# Antibody recognition of a DUF302 domain

The target is a DUF302 domain-containing protein from Verrucomicrobiota.

Target sequence: MNNQQTSPNPDSPVFSRTTSTPADATAARLMEVAKENGFGTLHSYDLKQILTSKGFPQTKACHVLEVCNPAQASKVLAADYGMNIMLPCRISVYEDDGKTVIAMARPASLIGLFAPKAELQAVAREVESTMVKIIEDTAGGS

Starting Fv, numbered sequentially along each chain: VH: QVQLVQSGAEVKKPGASVKVSCKASGYTFSDSYISWVRQAPGQGLEWMGVIFNILITLYAQKLQGRVTMTTDTSTSTAYMELRSLRSDDTAVYYCARLYRTYFDVWGQGTTVTVSS VL: DIQMTQSPSSLSASVGDRVTITCRASEDIIFFLSWYQQKPGKAPKLLIYASDYLYTGVPSRFSGSGSGTDFTLTISSLQPEDFATYYCQQAFFPITFGQGTKLEIK

Backbone model:
Amino acid sequence: MNNQQTSPNPDSPVFSRTTSTPADATAARLMEVAKENGFGTLHSYDLKQILTSKGFPQTKACHVLEVCNPAQASKVLAADYGMNIMLPCRISVYEDDGKTVIAMARPASLIGLFAPKAELQAVAREVESTMVKIIEDTAGGS
Amino acid sequence: QVQLVQSGAEVKKPGASVKVSCKASGYTFSDSYISWVRQAPGQGLEWMGVIFNILITLYAQKLQGRVTMTTDTSTSTAYMELRSLRSDDTAVYYCARLYRTYFDVWGQGTTVTVSS
Amino acid sequence: DIQMTQSPSSLSASVGDRVTITCRASEDIIFFLSWYQQKPGKAPKLLIYASDYLYTGVPSRFSGSGSGTDFTLTISSLQPEDFATYYCQQAFFPITFGQGTKLEIK
């Protein structure tokens, strides 16, 4: 049985939550919640700012965050170096219809596309579990 | 509560091997990783390696080829075996729980003395 | 390998003093730095993780700061039980520790 059955759409390759907190503040909070859970933000892209500064005005916030845990990344690379293409994990925080959406492609769904060793699937589920907690804590209780 | 309890002190001769055990209790053993850290007399802490699971282990380069780290999930016990012992392997050997990025729980230490 | 250099190697201080210990990484480690306290004959104890997060049960007189390559542990008002050796640790593999800072009573 797939333990993802507790969500409204457990088979979706995208995990998301919404919040009424503005996107800029939500992205900042996400980075702090990730840090507390052992995930560093390696890069953060403010697409609204970037595109607007290059002459393509944007009205909706969109942040793309690349986050990484050193132990989990090292475990993936030690098991199968070619799986570096799954690193780092990516979370988007963006404005949609007056709300903020926090979303990721599920690591467990993405790793499944490569038919990897069972151990890598277990690692992907472990990463996904922590990332779900980070997203939920950011969105729901802040 | 979370504890790591190690096996007792060992006295060994050069060329021998030592195997130190580390029994975990008070948490789900599979939720974190066990790492080994040693400390020679009067010296600092030296990381030896980590076992992520029975298939994936990383060792410190200087110990590669002489160290083996294993776990037995049925007894929640980790093991560290160091072979071809030398006098500069004399140290206190700690197991420690690597949780996310830090060592939050440490065993009491096992003194290994290598002398001829 | 990422080398961690602590300063000073040792220092003497009195109860009530403010003490600062530094740790420098040879490469950018973001905030993946922890601080440990060790007393003679005892295992190390975690004080600070992720540069500036106080571990549960650790007195609030301990604080950490820094990111990138330069990190600081501060004890705001030294207590008798704080005389120990302090180590920093970076979390990239292979994991490395600083050489230690011995804090002695003056």
């Amino acid at each position: 049985m797939n333990n993802q059955q507790t969500s409204p759409n457990p088979d979706s390759p995208v995990f998301s939550r919404t919040t009424s907190t503005p996107a800029d503040a939500t992205a900042a909070r996400l980075m702090e919640v990730a840090k507390e859970n052992g995930f560093g933000t390696l890069h953060s892209y403010d697409l609204k700012q970037i595109l607007t500064s290059k002459g393509f005005p944007q009205t909706k916030a969109c942040h793309v965050l690349e986050v990484c845990n050193p132990a989990q990344a090292s475990k993936v690379l030690a098991a199968d170096y070619g799986m570096n293409i799954m690193l780092p994990c990516r979370i988007s925080v963006y404005e949609d219809d007056g709300k903020t959406v926090i979303a990721m492609a599920r690591p467990a769904s993405l790793i499944g596309l490569f038919a990897p060793k069972a151990e890598l699937q277990a690692v992907a589920r472990e990463v996904e579990s922590t990332m779900v907690k980070i997203i939920e804590d950011t969105a729901g209780g802040s | 509560q979370v504890q790591l309890v190690q096996s007792g002190a060992e006295v060994k001769k050069p060329g021998a091997s030592v195997k130190v055990s580390c029994k975990a209790s008070g948490y789900t053993f599979s939720d974190s990783y066990i790492s080994w850290v040693r400390q020679a007399p009067g010296q600092g802490l030296e990381w030896m390696g980590v076992i992520f699971n029975i298939l994936i282990t990383l060792y410190a380069q200087k110990l590669q080829g002489r160290v083996t780290m294993t776990t037995d999930t049925s007894t929640s016990t980790a093991y560290m075996e160091l072979r071809s012992l030398r006098s500069d392997d004399t140290a206190v050997y700690y197991c420690a729980r690597l949780y996310r990025t830090y060592f939050d729980v440490w065993g009491q230490g096992t003194t290994v003395t290598v002398s001829s | 390998d990422i080398q961690m250099t602590q300063s000073p190697s040792s220092l003497s201080a009195s109860v009530g003093d403010r003490v600062t210990i530094t740790c420098r990484a040879s490469e950018d480690i973001i905030f993946f730095l922890s601080w440990y306290q060790q007393k003679p004959g005892k295992a190390p104890k975690l004080l600070i993780y992720a540069s500036d997060y106080l571990y549960t049960g650790v007195p609030s007189r301990f604080s950490g700061s820094g990111s990138g390559t330069d990190f600081t542990l501060t004890i705001s008002s030294l207590q008798p039980e704080d005389f120990a050796t302090y180590y920093c640790q970076q979390a990239f593999f292979p994991i490395t520790f600083g050489q230690g800072t011995k804090l002695e009573i003056k």

All structures and changes in binding described here are computational predictions, and none has been confirmed by measurement.

## The outer loops and the ion pair at target K35

Round 1 combines VH R100N with VL F32V, and computed binding goes down. In the starting design, which is the first reference, VH R100 reaches from CDR-H3 to the end of a target helix. It hydrogen-bonds to N37 and to the backbone of E36 and N37, and lies against G38. VL F32, in CDR-L1, rests on target G40 and P70.

Both new side chains are shorter and may fail to span these gaps. The variant cannot be placed reliably on the target, however, and the loss cannot be assigned to either replacement.

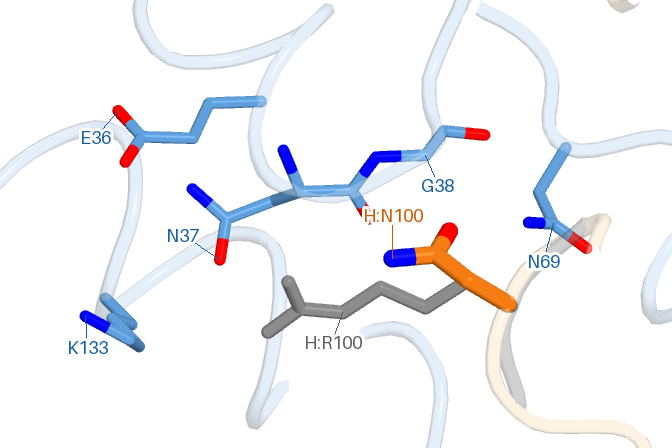
VH R100N overlaid on the reference pose near target E36, N37, G38 and N69, with the old side chain gray, the new one orange and target residues blue. The close-ups each come from a single predicted structure, whose polar contacts are dashed; the discussion ignores those that don't recur across predictions.

In round 2, VH I56Y takes computed binding down. The isoleucine, in CDR-H2, fits against target K75, A79 and E119, where two helices meet. The tyrosine variant has no dependable pose. A long, rigid ring may be hard to accommodate where a compact branched side chain sits.

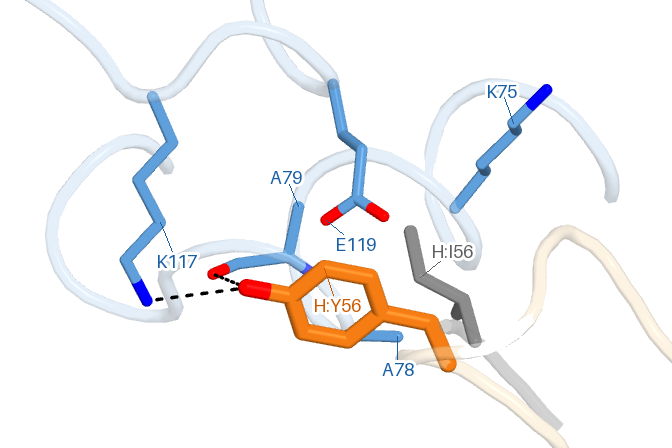
VH I56Y beside target K75, A78, A79 and E119.

Round 3 tries VL D52W, and computed binding falls. The aspartate, in CDR-L2, forms a salt bridge with target K35. Tryptophan adds surface but has no charge to offer the lysine, and the model settles on no clear arrangement of the complex.

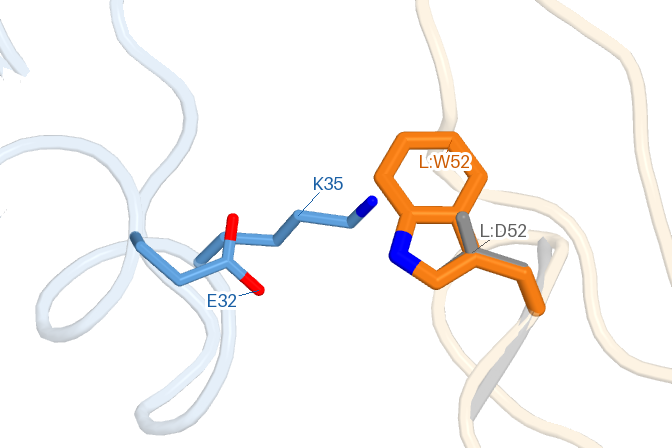
VL D52W overlaid on the reference pose, with target E32 and K35.

Round 4 pairs VH L98I with VL D52L, and computed binding goes down. VH L98, in CDR-H3, only grazes target A71, while the VL replacement removes the salt bridge to K35. The pose is again uncertain, and the VH replacement may share responsibility. Still, leucine is much closer to aspartate in size than tryptophan is, so missing charge is a simpler common explanation for the two rounds than excess bulk.

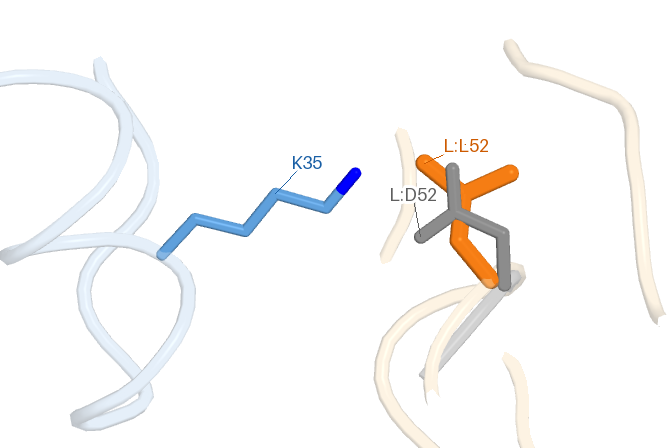
VL D52L overlaid on the reference pose, facing target K35.

## Along the target helix from P70 to A79

With VH L55G and VL F93I in round 5, computed binding goes up sharply. VH L55 has only a glancing contact with target E119, and the glycine has no lasting contact. In CDR-L3, the phenylalanine covers target P70, A71 and S74, whereas the isoleucine touches S74.

The new contacts appear elsewhere. VH Y33 and N53 gain hydrogen bonds to target K75, and VH I54 moves against that lysine as I56 leaves K75 and E119. Glycine permits backbone angles that leucine disfavors and may let CDR-H2 settle around K75, though the smaller VL side chain could also allow the Fv to shift. Both replacements enter the reference, with their shares of the gain unresolved.

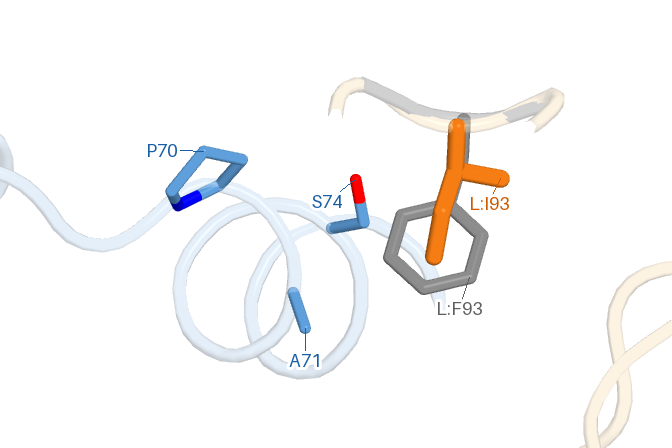
VL F93I beside target P70, A71 and S74.

Round 6 makes the single replacement VL F32L, and computed binding drops steeply. The phenylalanine lies on target G40 and P70, and with leucine no trustworthy pose emerges. Glycine leaves its backbone exposed and proline presents a ring, both good partners for a flat aromatic face. Hydrophobicity alone therefore seems insufficient here, a reading that also fits the valine in round 1.

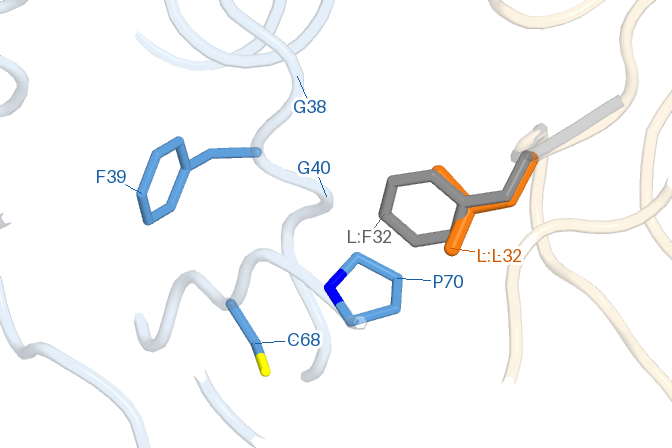
VL F32L overlaid on the reference pose, with target F39, G40, C68 and P70.

Computed binding goes down with VH L58F in round 7. Leucine and phenylalanine both contact target S74 and A78. The variant even adds hydrogen bonds, from VH Y33 to target Q72 and from VL Y53 to the backbone of target E32. These contacts do not explain the loss, and they show that a more connected interface need not be a more favorable one.

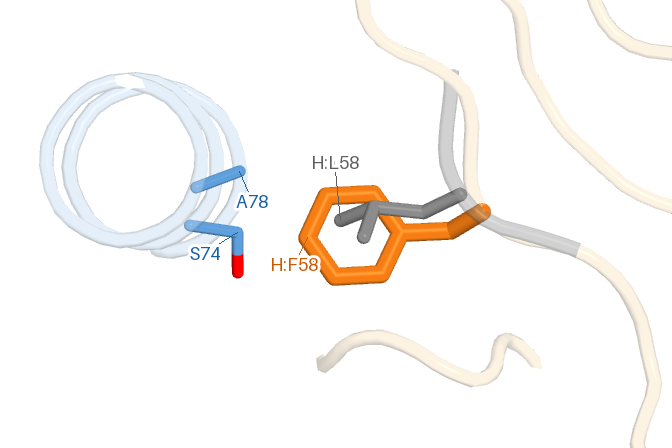
VH L58F against target S74 and A78.

## Around target E36 and K75

Round 8 introduces VL Y53L, and computed binding goes up. The tyrosine, in CDR-L2, lies along target K35 and E36 and hydrogen-bonds to E32. Leucine gives up that bond and keeps both packing contacts. Charged residues have nonpolar stems that an aliphatic side chain can cover, while an exposed hydrogen bond competes with water and may be worth little. The leucine is carried into the reference.

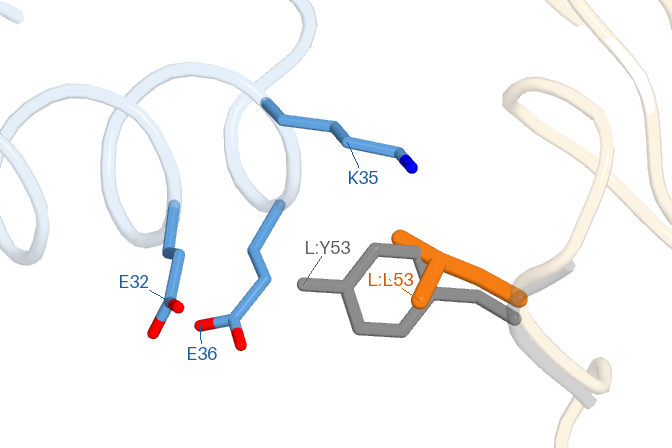
VL Y53L with target E32, K35 and E36.

In round 9, VL L53Y accompanies VL I93T, and computed binding goes down by a wide margin. In the current reference, VL L53 covers target K35 and E36, and VL I93 touches A71 and S74. The variant's placement is unreliable.

Restoring tyrosine undoes the previous gain, but the size of the drop suggests a further cost from threonine. It branches like isoleucine, yet is smaller and brings a hydroxyl to a largely nonpolar contact. That replacement is not tested alone.

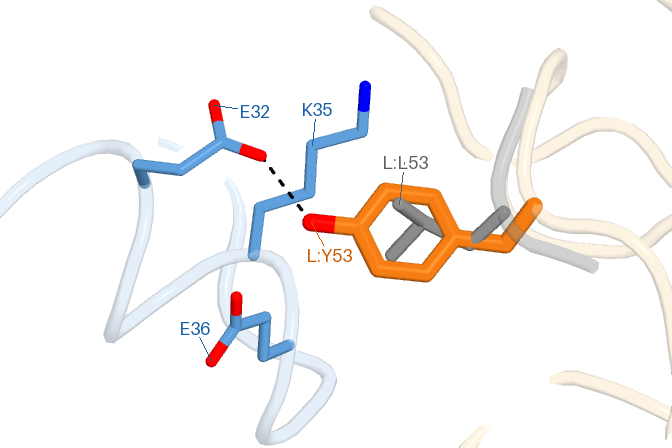
VL L53Y with target E32, K35 and E36.

Round 10 joins VH N53D to VH R100N, and computed binding declines. At VH 53, a hydrogen bond to target K75 becomes a salt bridge, but the new carboxylate also sits close to the negative charge of target E126.

At VH 100, the arginine's hydrogen bonds to target N37 and the E36 backbone disappear, as does a backbone hydrogen bond to N69. Asparagine merely touches G38, which VH T101 no longer contacts. Repulsion, the lost network or both could outweigh the new ion pair.

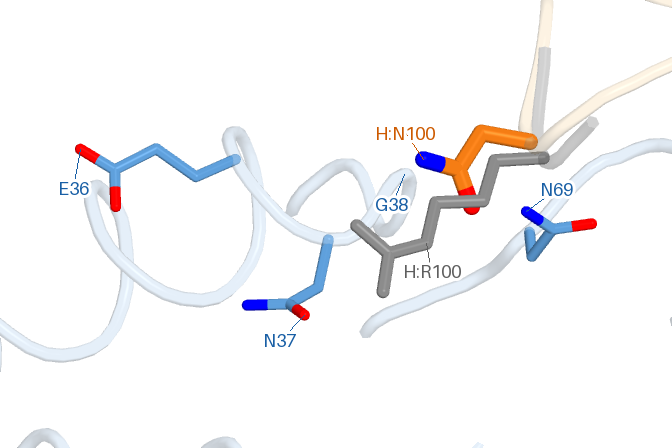
VH R100N with target E36, N37, G38 and N69.

The replacement in round 11 is VH F52N, and computed binding goes down heavily. The phenylalanine, in CDR-H2, presses against target A71 and K75. No well-defined complex is predicted with asparagine. The small polar amide probably cannot stand in for a ring that covers the alanine and the hydrocarbon stem of the lysine.

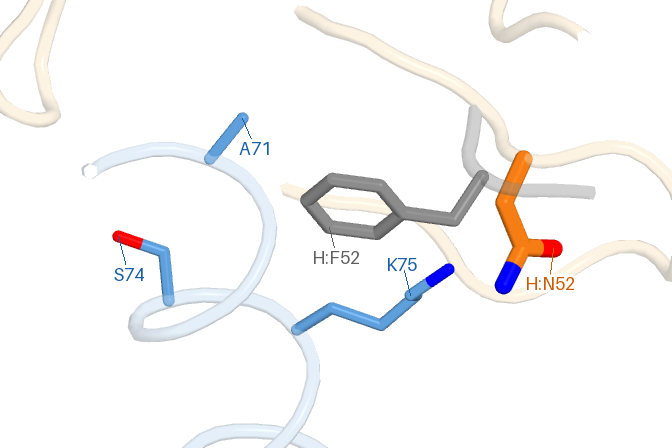
VH F52N overlaid on the reference pose, with target A71, S74 and K75.

Round 12 tests VH N53P together with VL I30K and brings a large fall in computed binding. VH N53 hydrogen-bonds to target K75, whereas VL I30 only brushes target L42. Proline lacks the side-chain amide and restricts the CDR-H2 backbone, and lysine puts a charge near a nonpolar residue. Either could contribute, and the pose is too uncertain to say more.

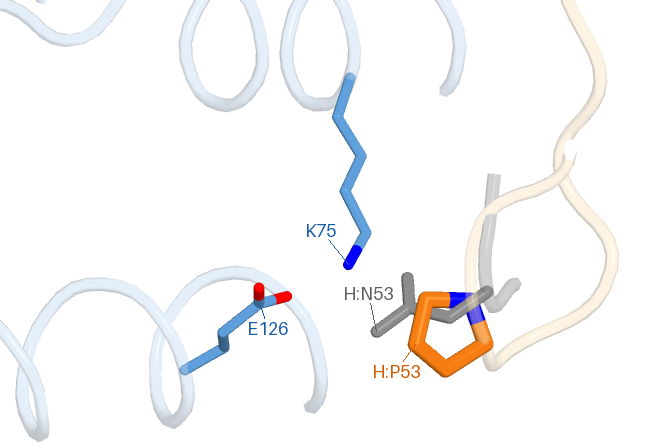
VH N53P near target K75 and E126.

## Aromatic positions facing target P70, K75 and K35

For VL F92W in round 13, computed binding goes up. The phenylalanine, in CDR-L3, contacts target P70. Tryptophan keeps that contact and extends to C68 on the adjoining strand, while VL F32 gains a contact with target F39. The larger ring appears to find additional nonpolar surface within reach, and it becomes part of the reference.

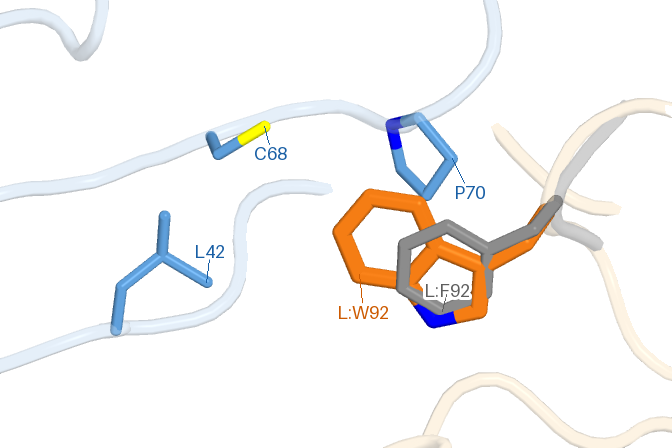
VL F92W beside target L42, C68 and P70.

Round 14 combines VH Y33D and VL F31H, and computed binding rises. In CDR-H1, the tyrosine lies against target A71 and K75 and hydrogen-bonds to K75 and E126. Aspartate exchanges all of this for a salt bridge to K75. In CDR-L1, histidine retains the phenylalanine's contact with target K35 but not with G40. VH F52 also loses touch with target A71.

The ion pair is a plausible source of the gain. Unlike the aspartate at VH 53, this one shows no close approach to target E126. The histidine may also matter, and both replacements are kept.

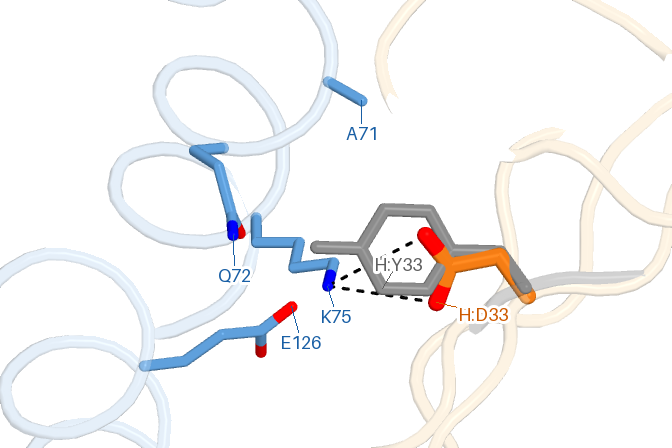
VH Y33D with target A71, K75 and E126.

## The assembled interface

The best design is the one from round 14. It carries VH Y33D and L55G with VL F31H, Y53L, F92W and F93I. Its predicted binding is far stronger than that of the starting Fv, and its interface is modelled with confidence.

Final sequence: VH: QVQLVQSGAEVKKPGASVKVSCKASGYTFSDSDISWVRQAPGQGLEWMGVIFNIGITLYAQKLQGRVTMTTDTSTSTAYMELRSLRSDDTAVYYCARLYRTYFDVWGQGTTVTVSS VL: DIQMTQSPSSLSASVGDRVTITCRASEDIIHFLSWYQQKPGKAPKLLIYASDLLYTGVPSRFSGSGSGTDFTLTISSLQPEDFATYYCQQAWIPITFGQGTKLEIK

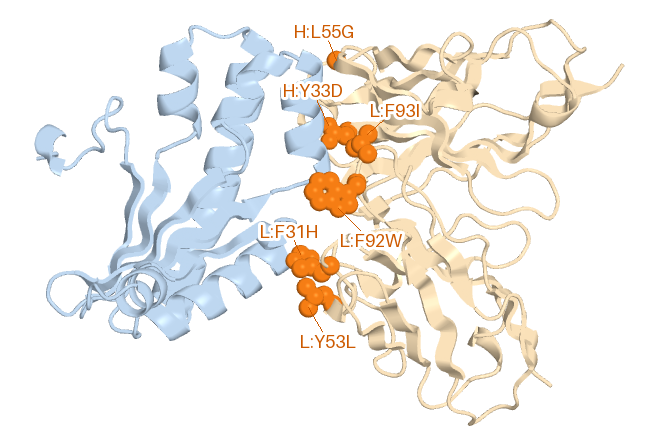
The whole final complex, with the target pale blue, the binder pale orange and side chains that differ from the start as orange spheres.

The predictions favor a binder that meets two target lysines with both charge and nonpolar cover. K75 takes a carboxylate from VH D33, packing from VH F52 and I54, and a hydrogen bond from VH N53, whose neutral amide can also bond to target E126. K35 pairs with VL D52 and is flanked by VL H31, A50 and L53.

Between the lysines, the predictions favor aromatic faces: VL F32 over target F39, G40 and P70, and VL W92 over L42, C68 and P70. VH R100 supplies long polar reach to target E36 and N37. Aliphatic side chains suit VH 56, VH 58 and VL 53, while VH G55 and VL I93 are supported as a pair.

The changes to avoid, on these predictions, are removing the ring at VH 52 or VL 32, losing the charge at VL 52, and placing aromatics at VH 56, VH 58 or VL 53. Shortening VH R100, putting aspartate or proline at VH 53, and making VL 30 or VL 93 polar also look unfavorable, although that evidence comes only from paired replacements.